# Mutating a nanobody against a ParB/Sulfiredoxin domain-containing protein

The starting design is a 117-residue nanobody that lies against a ParB/Sulfiredoxin domain-containing protein from the Terrabacteria group, using its framework and all three CDR loops.

Target: MNVKRVNNYLDPRFERGILMQHGGYIIDDEFPCKFLIINKHEAIVDYHDYSNIEEIIDEFRFYSRHITIFYDVNNNLLKEYDEVLLDKVKINELQPSQFFVDESKVDAISTWARKEDDFIIPVIKINNEIIILDGHTRLYLANQLGINEIFIYEDSVDDYISYFVQEAKRRGIDSVKALKVLPHASYFEKWLGFCNEYFNQ

Starting binder: QVQLQESGGGLVQAGGSLRLSCKASGIELYSLRVTWYRQAPGKERELVALIFGRDMALTVDSVKGRFTISRDNVQNTVYLEMNNLKPEDTAVYYCNAGDFSIRRSYWGQGTQVTVSS

A model of the two together, with the target as the first chain:
Amino acid sequence: MNVKRVNNYLDPRFERGILMQHGGYIIDDEFPCKFLIINKHEAIVDYHDYSNIEEIIDEFRFYSRHITIFYDVNNNLLKEYDEVLLDKVKINELQPSQFFVDESKVDAISTWARKEDDFIIPVIKINNEIIILDGHTRLYLANQLGINEIFIYEDSVDDYISYFVQEAKRRGIDSVKALKVLPHASYFEKWLGFCNEYFNQ
Amino acid sequence: QVQLQESGGGLVQAGGSLRLSCKASGIELYSLRVTWYRQAPGKERELVALIFGRDMALTVDSVKGRFTISRDNVQNTVYLEMNNLKPEDTAVYYCNAGDFSIRRSYWGQGTQVTVSS
Repeated sequence: MNVKRVNNYLDPRFERGILMQHGGYIIDDEFPCKFLIINKHEAIVDYHDYSNIEEIIDEFRFYSRHITIFYDVNNNLLKEYDEVLLDKVKINELQPSQFFVDESKVDAISTWARKEDDFIIPVIKINNEIIILDGHTRLYLANQLGINEIFIYEDSVDDYISYFVQEAKRRGIDSVKALKVLPHASYFEKWLGFCNEYFNQ
Repeated sequence: QVQLQESGGGLVQAGGSLRLSCKASGIELYSLRVTWYRQAPGKERELVALIFGRDMALTVDSVKGRFTISRDNVQNTVYLEMNNLKPEDTAVYYCNAGDFSIRRSYWGQGTQVTVSS
């Protein structure tokens, strides 16, 4: 079974809110599968009935680990995981681990994300810092909307995250407000340049 | 041992489509930067597309709208979907996976794509 997440946020096969929450998938190049998040921990899965749904759910959870209870469209339980705790925190308490924000992605996310419950962010806590693992673009948008508090959950990351945090701080990026918004081409060029330097390519 | 294996190359007429696969063993691609490069005869290797983490999927302007990069985390495979192929897309295509944890990258052996006019 082939499971591919749709990462084109303009894909007409899916509602934009589903795509922006990592909920759009194509199974075996043919069948759409949709994750509709209904609250902070639960989702409804709309899928073709012949699929191994547990593999698709495991794929979704690479992006949204805090969703732990899954139902089909008839409200039958499909799968349940151990609870993932959420905390509410102030955005200005968060330390970025990236430097740039893609302007085109900010525009795409702004079509659905409006309130603090739309911003649930994976983090890791190191040395009294709360480090953002994913969602820098969402947090930039939340700050523009005047949203001061959002939800976090702890997730895991490889050891390199301390290097990215140190590099962010060296660049003066010690808060979400300090993230630089770039046009897509500039975002790609600067990110590629950083990666090439890091891997000596 | 970490190994990357590209597949899905071949001969196709202009306007056609191919899907390249980069399947990994000995390492999980989810946490890696995965990049497709291509190299035409007598030319420098050039970047085509990049995927990293949960949200970063990028293509160069010359293939934007024609090529799409994606990842299947369960199958540990990265794809390059190539549509509306042109003779100038003829090259050997390589995947490269960069591991930020150990500051190391890995190359596949490459797969030939030939687009006839």

Numbering is sequential along each chain, not an antibody scheme. All structures and binding effects here come from a prediction model rather than from experiments.

The binder's CDR1 touches target F62, D158 and the C-terminal region. CDR2 spans an acidic patch (target D134, D155) and an aromatic helix (target Y187, F188, W191). CDR3 meets more rings around target Y198, while the framework makes polar contacts with the target's N-terminal segment, E55 and E59. Each trial mutates the best design so far, the template.

## Trial 1: R33V/I51S/R54L/F100V

If R33V/I51S/R54L/F100V is introduced, the predicted verdict is impaired binding. The nanobody adopts another pose: binder L54 loses arginine's salt bridge to target D155, V33 and V100 both move off target F199, and binder S51 has no steady partner. With the whole interface shifted, no single mutation can be blamed.

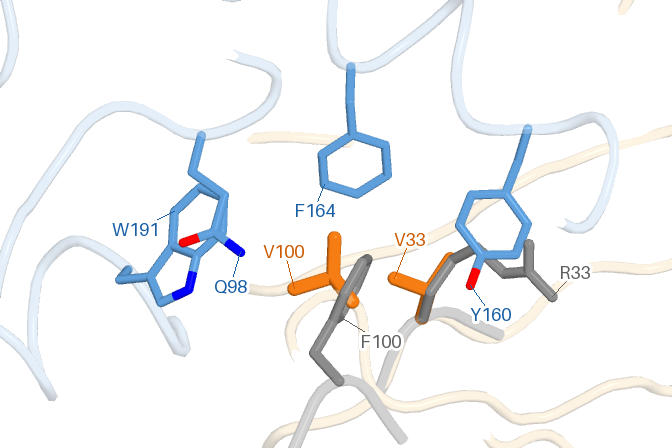
F100V and R33V near target Y160, F164 and W191, with the old binder laid onto the new pose (old side chains gray, new orange, target blue). Throughout, dashed lines are the polar contacts of just the one model drawn; the text counts only contacts that most of the models share.

## Trial 2: R33L/R103K

R33L/R103K makes the nanobody a better predicted binder, and this becomes the template. In CDR1, L33 keeps the packing against target C195 and F199 but drops a hydrogen bond to Q201. In CDR3, K103 bonds to target Q201 instead of the Y198 backbone. Leucine plausibly suits its nonpolar neighbors better than a charge does.

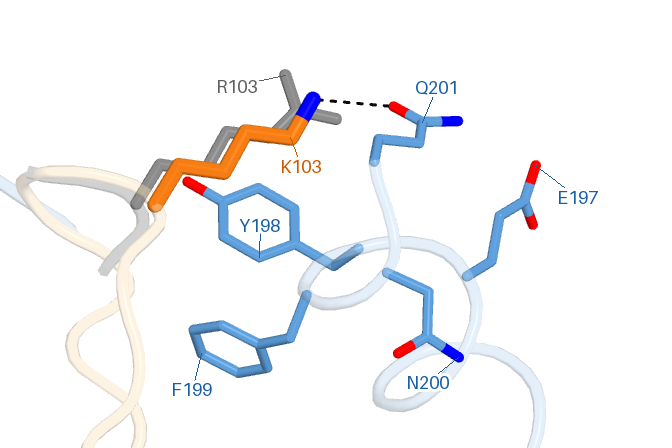
R103K beside target Y198, F199 and Q201.

## Trial 3: L58F/G98L

Predicted binding with L58F/G98L worsens. Binder L98 gains packing on target F199, but F58 in CDR2 trades target Y187 for L192. Binder V60 and F100 also lose target F188 and F194, respectively, so the added bulk may unseat nearby residues.

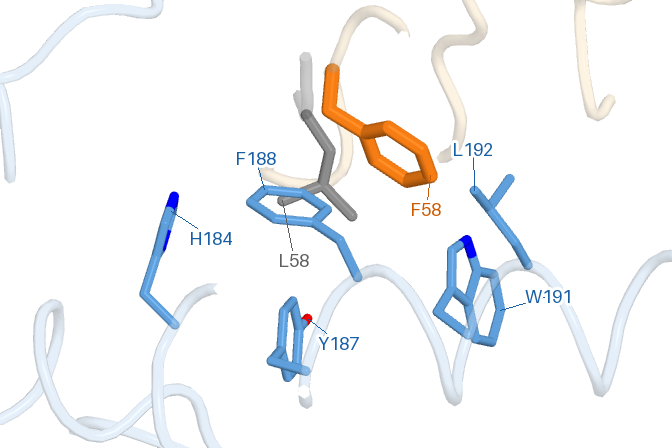
L58F beside target Y187, F188 and L192.

## Trial 4: D55E/L58A/S105Q

The short version for D55E/L58A/S105Q: no real predicted change, so the template stays. The binder's longer E55 gives up a salt bridge to target R5 and hydrogen-bonds to Q98, G135 and H136. Binder Q105 settles against target F199, while the small A58 loses target Y187. Gains and losses may cancel.

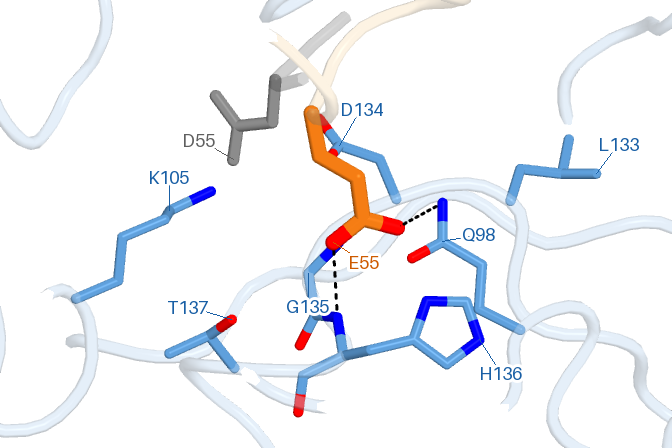
D55E among target Q98, D134, G135 and H136.

## Trial 5: Y30S/K103R

Relative to the template, Y30S/K103R is predicted to bind about the same and is not kept. Binder S30 still touches target F62, suggesting that the tyrosine ring is dispensable. Binder R103 returns to the backbone of target Y198. That reversion hints that R33L matters more in trial 2, though Y30S clouds the comparison.

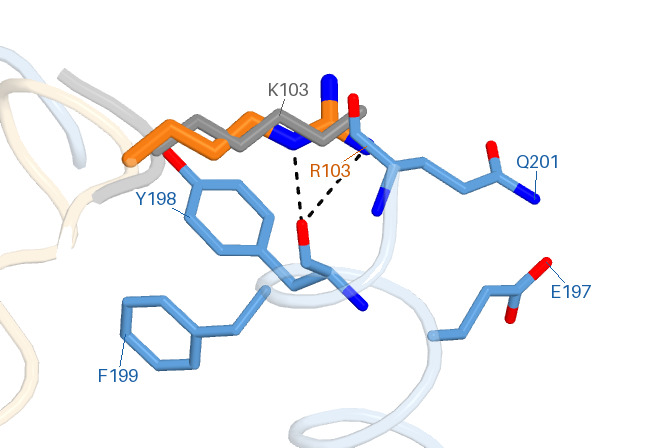
K103R beside target Y198 and Q201.

## Trial 6: D99N/F100M

With D99N/F100M introduced, the computed verdict is weaker binding. Binder position 99 only grazes the target either way. M100 keeps its backbone bond to target Y198 and gains Y163, but loses Y160, F194 and F199. A flexible methionine probably fills this aromatic cluster less well than a flat ring.

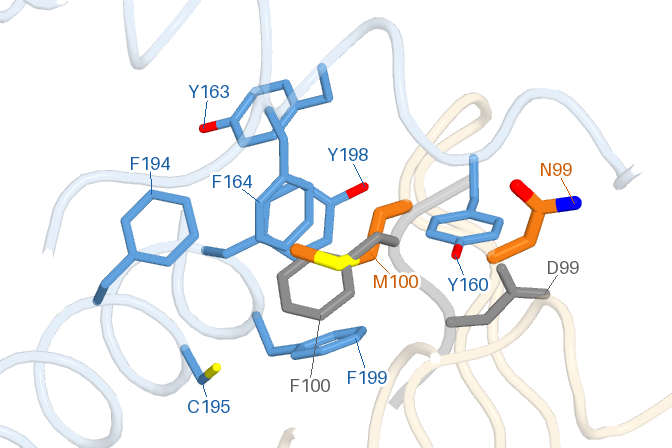
F100M and D99N near target F164, F194, Y198 and F199.

## Trial 7: S31P/R54K/F100Y/R104Y

S31P/R54K/F100Y/R104Y makes the nanobody bind far worse in the model. Binder P31 lacks serine's hydrogen bond to target D158. K54 keeps the salt bridge to target D155 but loses P122, Y100 loses target F194, and binder Y104 stays peripheral. These modest changes don't fully explain so large a drop.

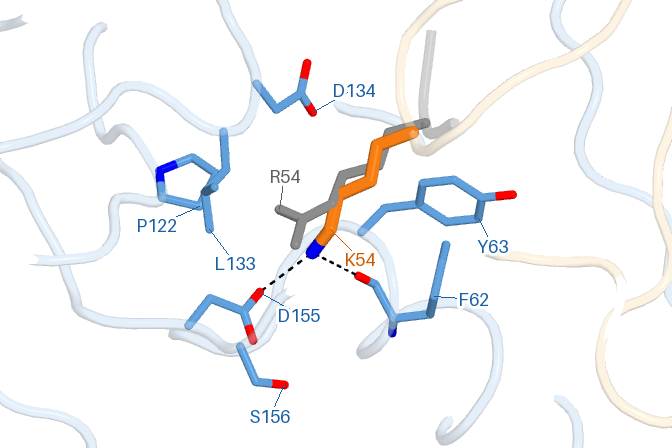
R54K among target Y63, P122, D134 and D155.

## Trial 8: R54L/T59A/S101A/K103R

Modelled binding with R54L/T59A/S101A/K103R declines. Binder L54 still rests on target Y63 and D134 but cannot pair with D155, and A101 loses serine's bond to the target's Y160 backbone. Binder T59 has little contact to lose, and K103R appears tolerated in trial 5. The missing positive charge at 54 is a reasonable suspect.

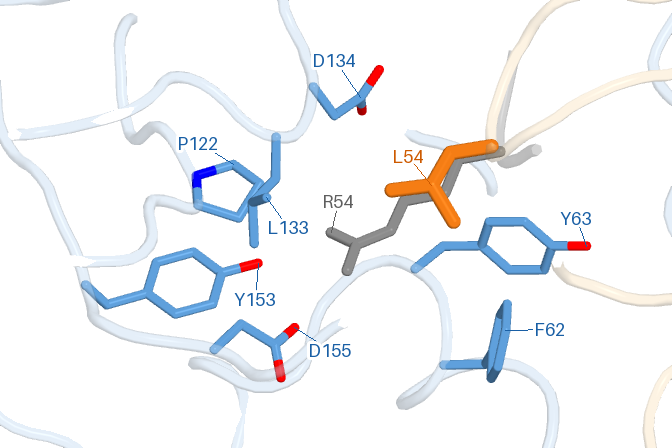
R54L beside target Y63, D134 and D155.

## Trial 9: F52Y/A57T

In short, F52Y/A57T means worse predicted binding. In CDR2, Y52 holds target F164 and W191 but loses Y160, perhaps because the hydroxyl fits poorly among those rings. Binder T57 loosens from target N7, as does the framework's I69 backbone, so either mutation could be responsible.

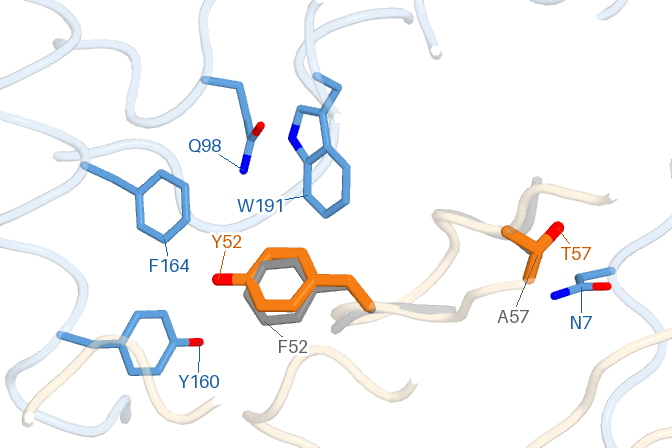
F52Y and A57T with target N7, Y160, F164 and W191.

## Trial 10: G98W/D99M/S101W/S105Y

Against the template, G98W/D99M/S101W/S105Y is expected to bind far worse. The new CDR3 rings find target Y160, Y198 and F199, while binder M99 finds no lasting partner. Meanwhile, binder F100 loses target F194 and F199, and K103 comes off target Y198. The bulky additions seem to displace useful packing.

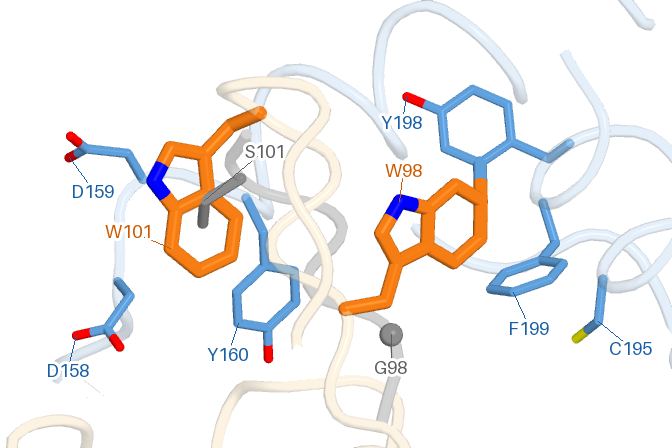
S101W and G98W near target Y160, Y198 and F199.

## Trial 11: L58I/F100Y/S105Y

If L58I/F100Y/S105Y goes in, the prediction is poorer binding. Binder I58 shifts from target Y187 toward W191 and L192, and Y105 only brushes the surface. Binder Y100 gains target Y163 but loses Y160, F164, F194 and the backbone bond to Y198. Even one added hydroxyl may be awkward here.

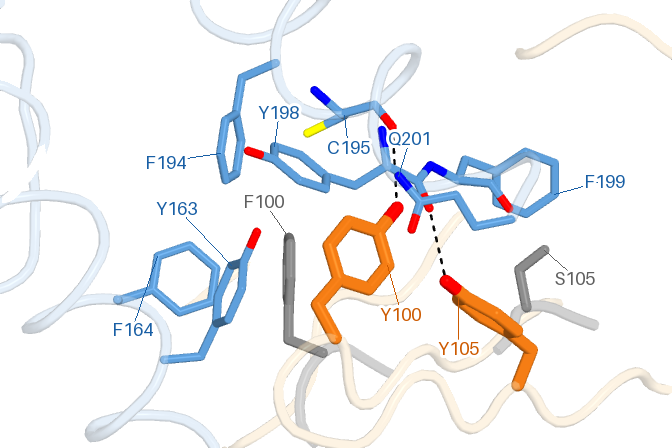
F100Y and S105Y near target Y163, Y198 and F199.

## Trial 12: Y30T/D55E/M56I/S101V

Y30T/D55E/M56I/S101V gives better predicted binding, and all four mutations enter the template. Binder E55 exchanges the salt bridge to target R5 for hydrogen bonds with G135 and H136. Binder I56 touches target Q98 as well as W191, V101 swaps a hydrogen bond for packing on target D159 and Y160, and T30 keeps target F62. D55E also appears in the neutral trial 4, so the credit belongs to the set.

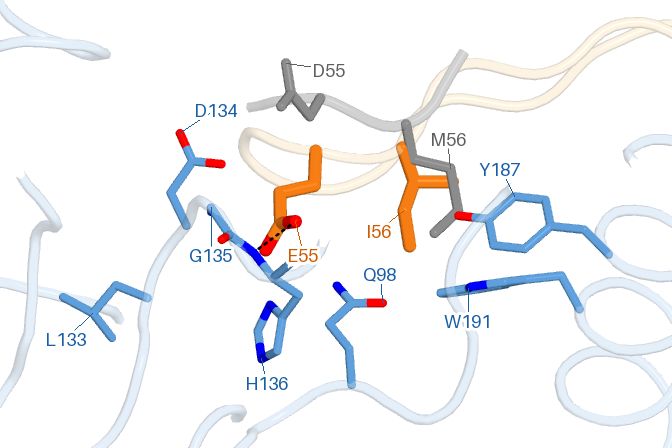
D55E and M56I beside target Q98, G135, H136 and W191.

## Trial 13: E55D/L58A/R104K

Computed binding with E55D/L58A/R104K weakens. The binder's shorter D55 no longer reaches target H136, A58 loses target Y187 and W191, and binder K104 remains marginal. This fits the reading that glutamate at binder position 55 offsets a cost of L58A in trial 4.

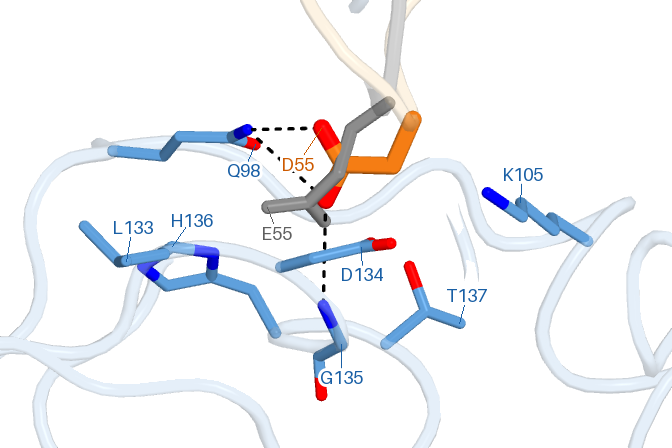
E55D among target Q98, K105, G135 and H136.

## Trial 14: T30L/R54W/T59I/K103I

The upshot for T30L/R54W/T59I/K103I: much worse predicted binding. Binder W54 packs broadly but forms no salt bridge with target D155, and L30 leaves target F62. The two isoleucines change little in their contacts. Extra surface apparently cannot make up for these losses.

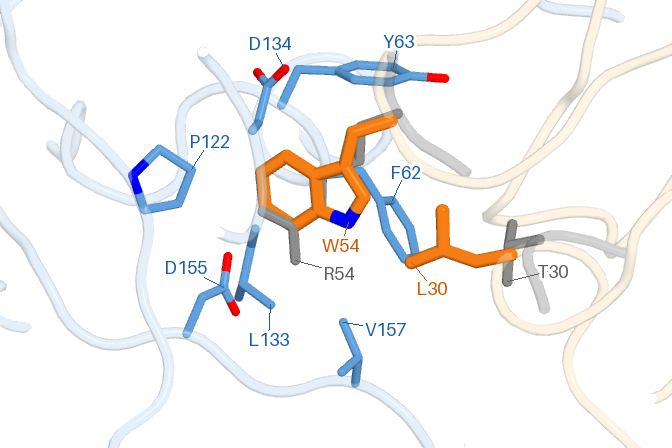
R54W and T30L with target F62, Y63, D134 and D155.

## Trial 15: L32Y/A57K/S105Q

Compared with the template, L32Y/A57K/S105Q is predicted to bind better and is carried forward. Binder Q105 now lies against target F199, and framework Q75 gains a hydrogen bond to target E55. Binder Y32 has no stable contact and K57 merely skims target N7, so the contacts explain the gain only partly.

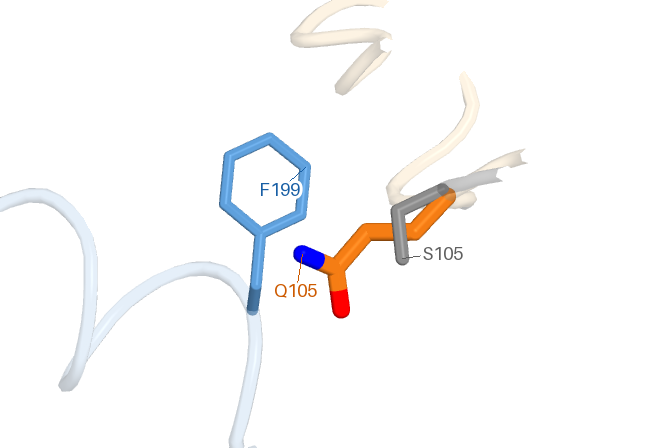
S105Q beside target F199.

## Trial 16: F52Y/G53Q/R54W/I56V

Introduce F52Y/G53Q/R54W/I56V, and the predicted verdict is severe impairment. The model cannot place this variant reliably, so its contacts are unknown. The mutations alter the CDR2 stretch that holds target D155 and W191 in the template, which may remove an anchor.

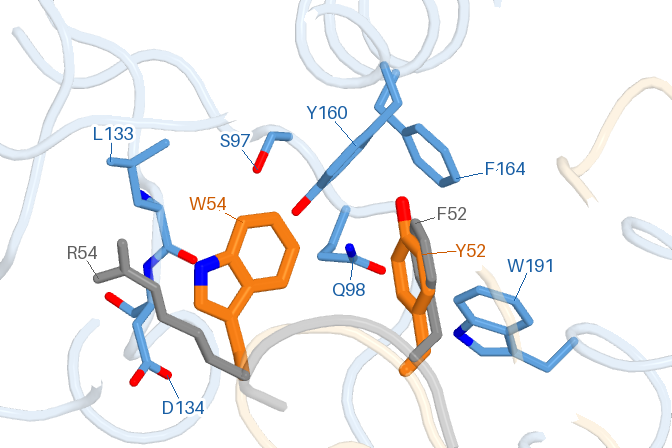
R54W and F52Y laid onto the earlier design's pose, near target D134, Y160 and W191.

## Trial 17: F52W/R54E/E55L/Q105R

F52W/R54E/E55L/Q105R makes the nanobody a far worse predicted binder, again without a trustworthy pose. Judging from the template, binder E54 would face like charges at target D134 and D155, and L55 could not make glutamate's side-chain hydrogen bonds around target H136.

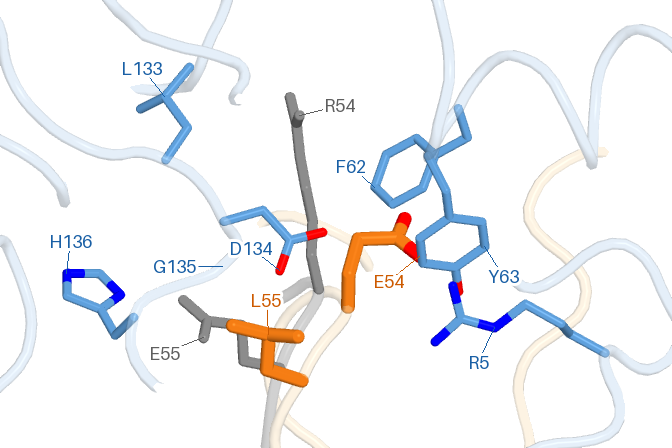
E55L and R54E laid onto the earlier design's pose, near target Y63, D134 and H136.

## The resulting design

The overall best comes from trial 15. It carries Y30T/L32Y/R33L/D55E/M56I/A57K/S101V/R103K/S105Q, has a confidently modelled interface, and is predicted to bind far better than the start.

Final binder: QVQLQESGGGLVQAGGSLRLSCKASGIELTSYLVTWYRQAPGKERELVALIFGREIKLTVDSVKGRFTISRDNVQNTVYLEMNNLKPEDTAVYYCNAGDFVIKRQYWGQGTQVTVSS

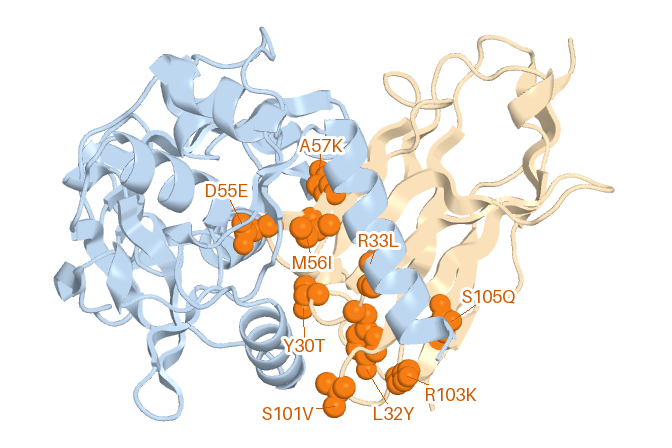
The whole final complex, with the target pale blue, the binder pale orange and side chains that differ from the start as orange spheres.

## What this target wants

The predictions favor arginine at binder position 54, paired with target D155, and phenylalanines at 52 and 100 among the target's aromatic rings. Every variant that replaces one of these fares worse, though always alongside other mutations, so each preference is an inference.

They also favor binder E55, long enough to reach target G135 and H136, and L58 against target Y187, F188 and W191. Modest hydrophobic side chains suit binder positions 33, 56 and 101. Position 30 appears to accept serine or threonine, and 103 either lysine or arginine. Framework R19, D72 to Q75 and E81 add mostly polar contacts, but no trial tests them.

The predictions argue against removing or reversing the charge at binder position 54, adding hydroxyls to the two phenylalanines, and crowding CDR3 with bulky residues, including at G98.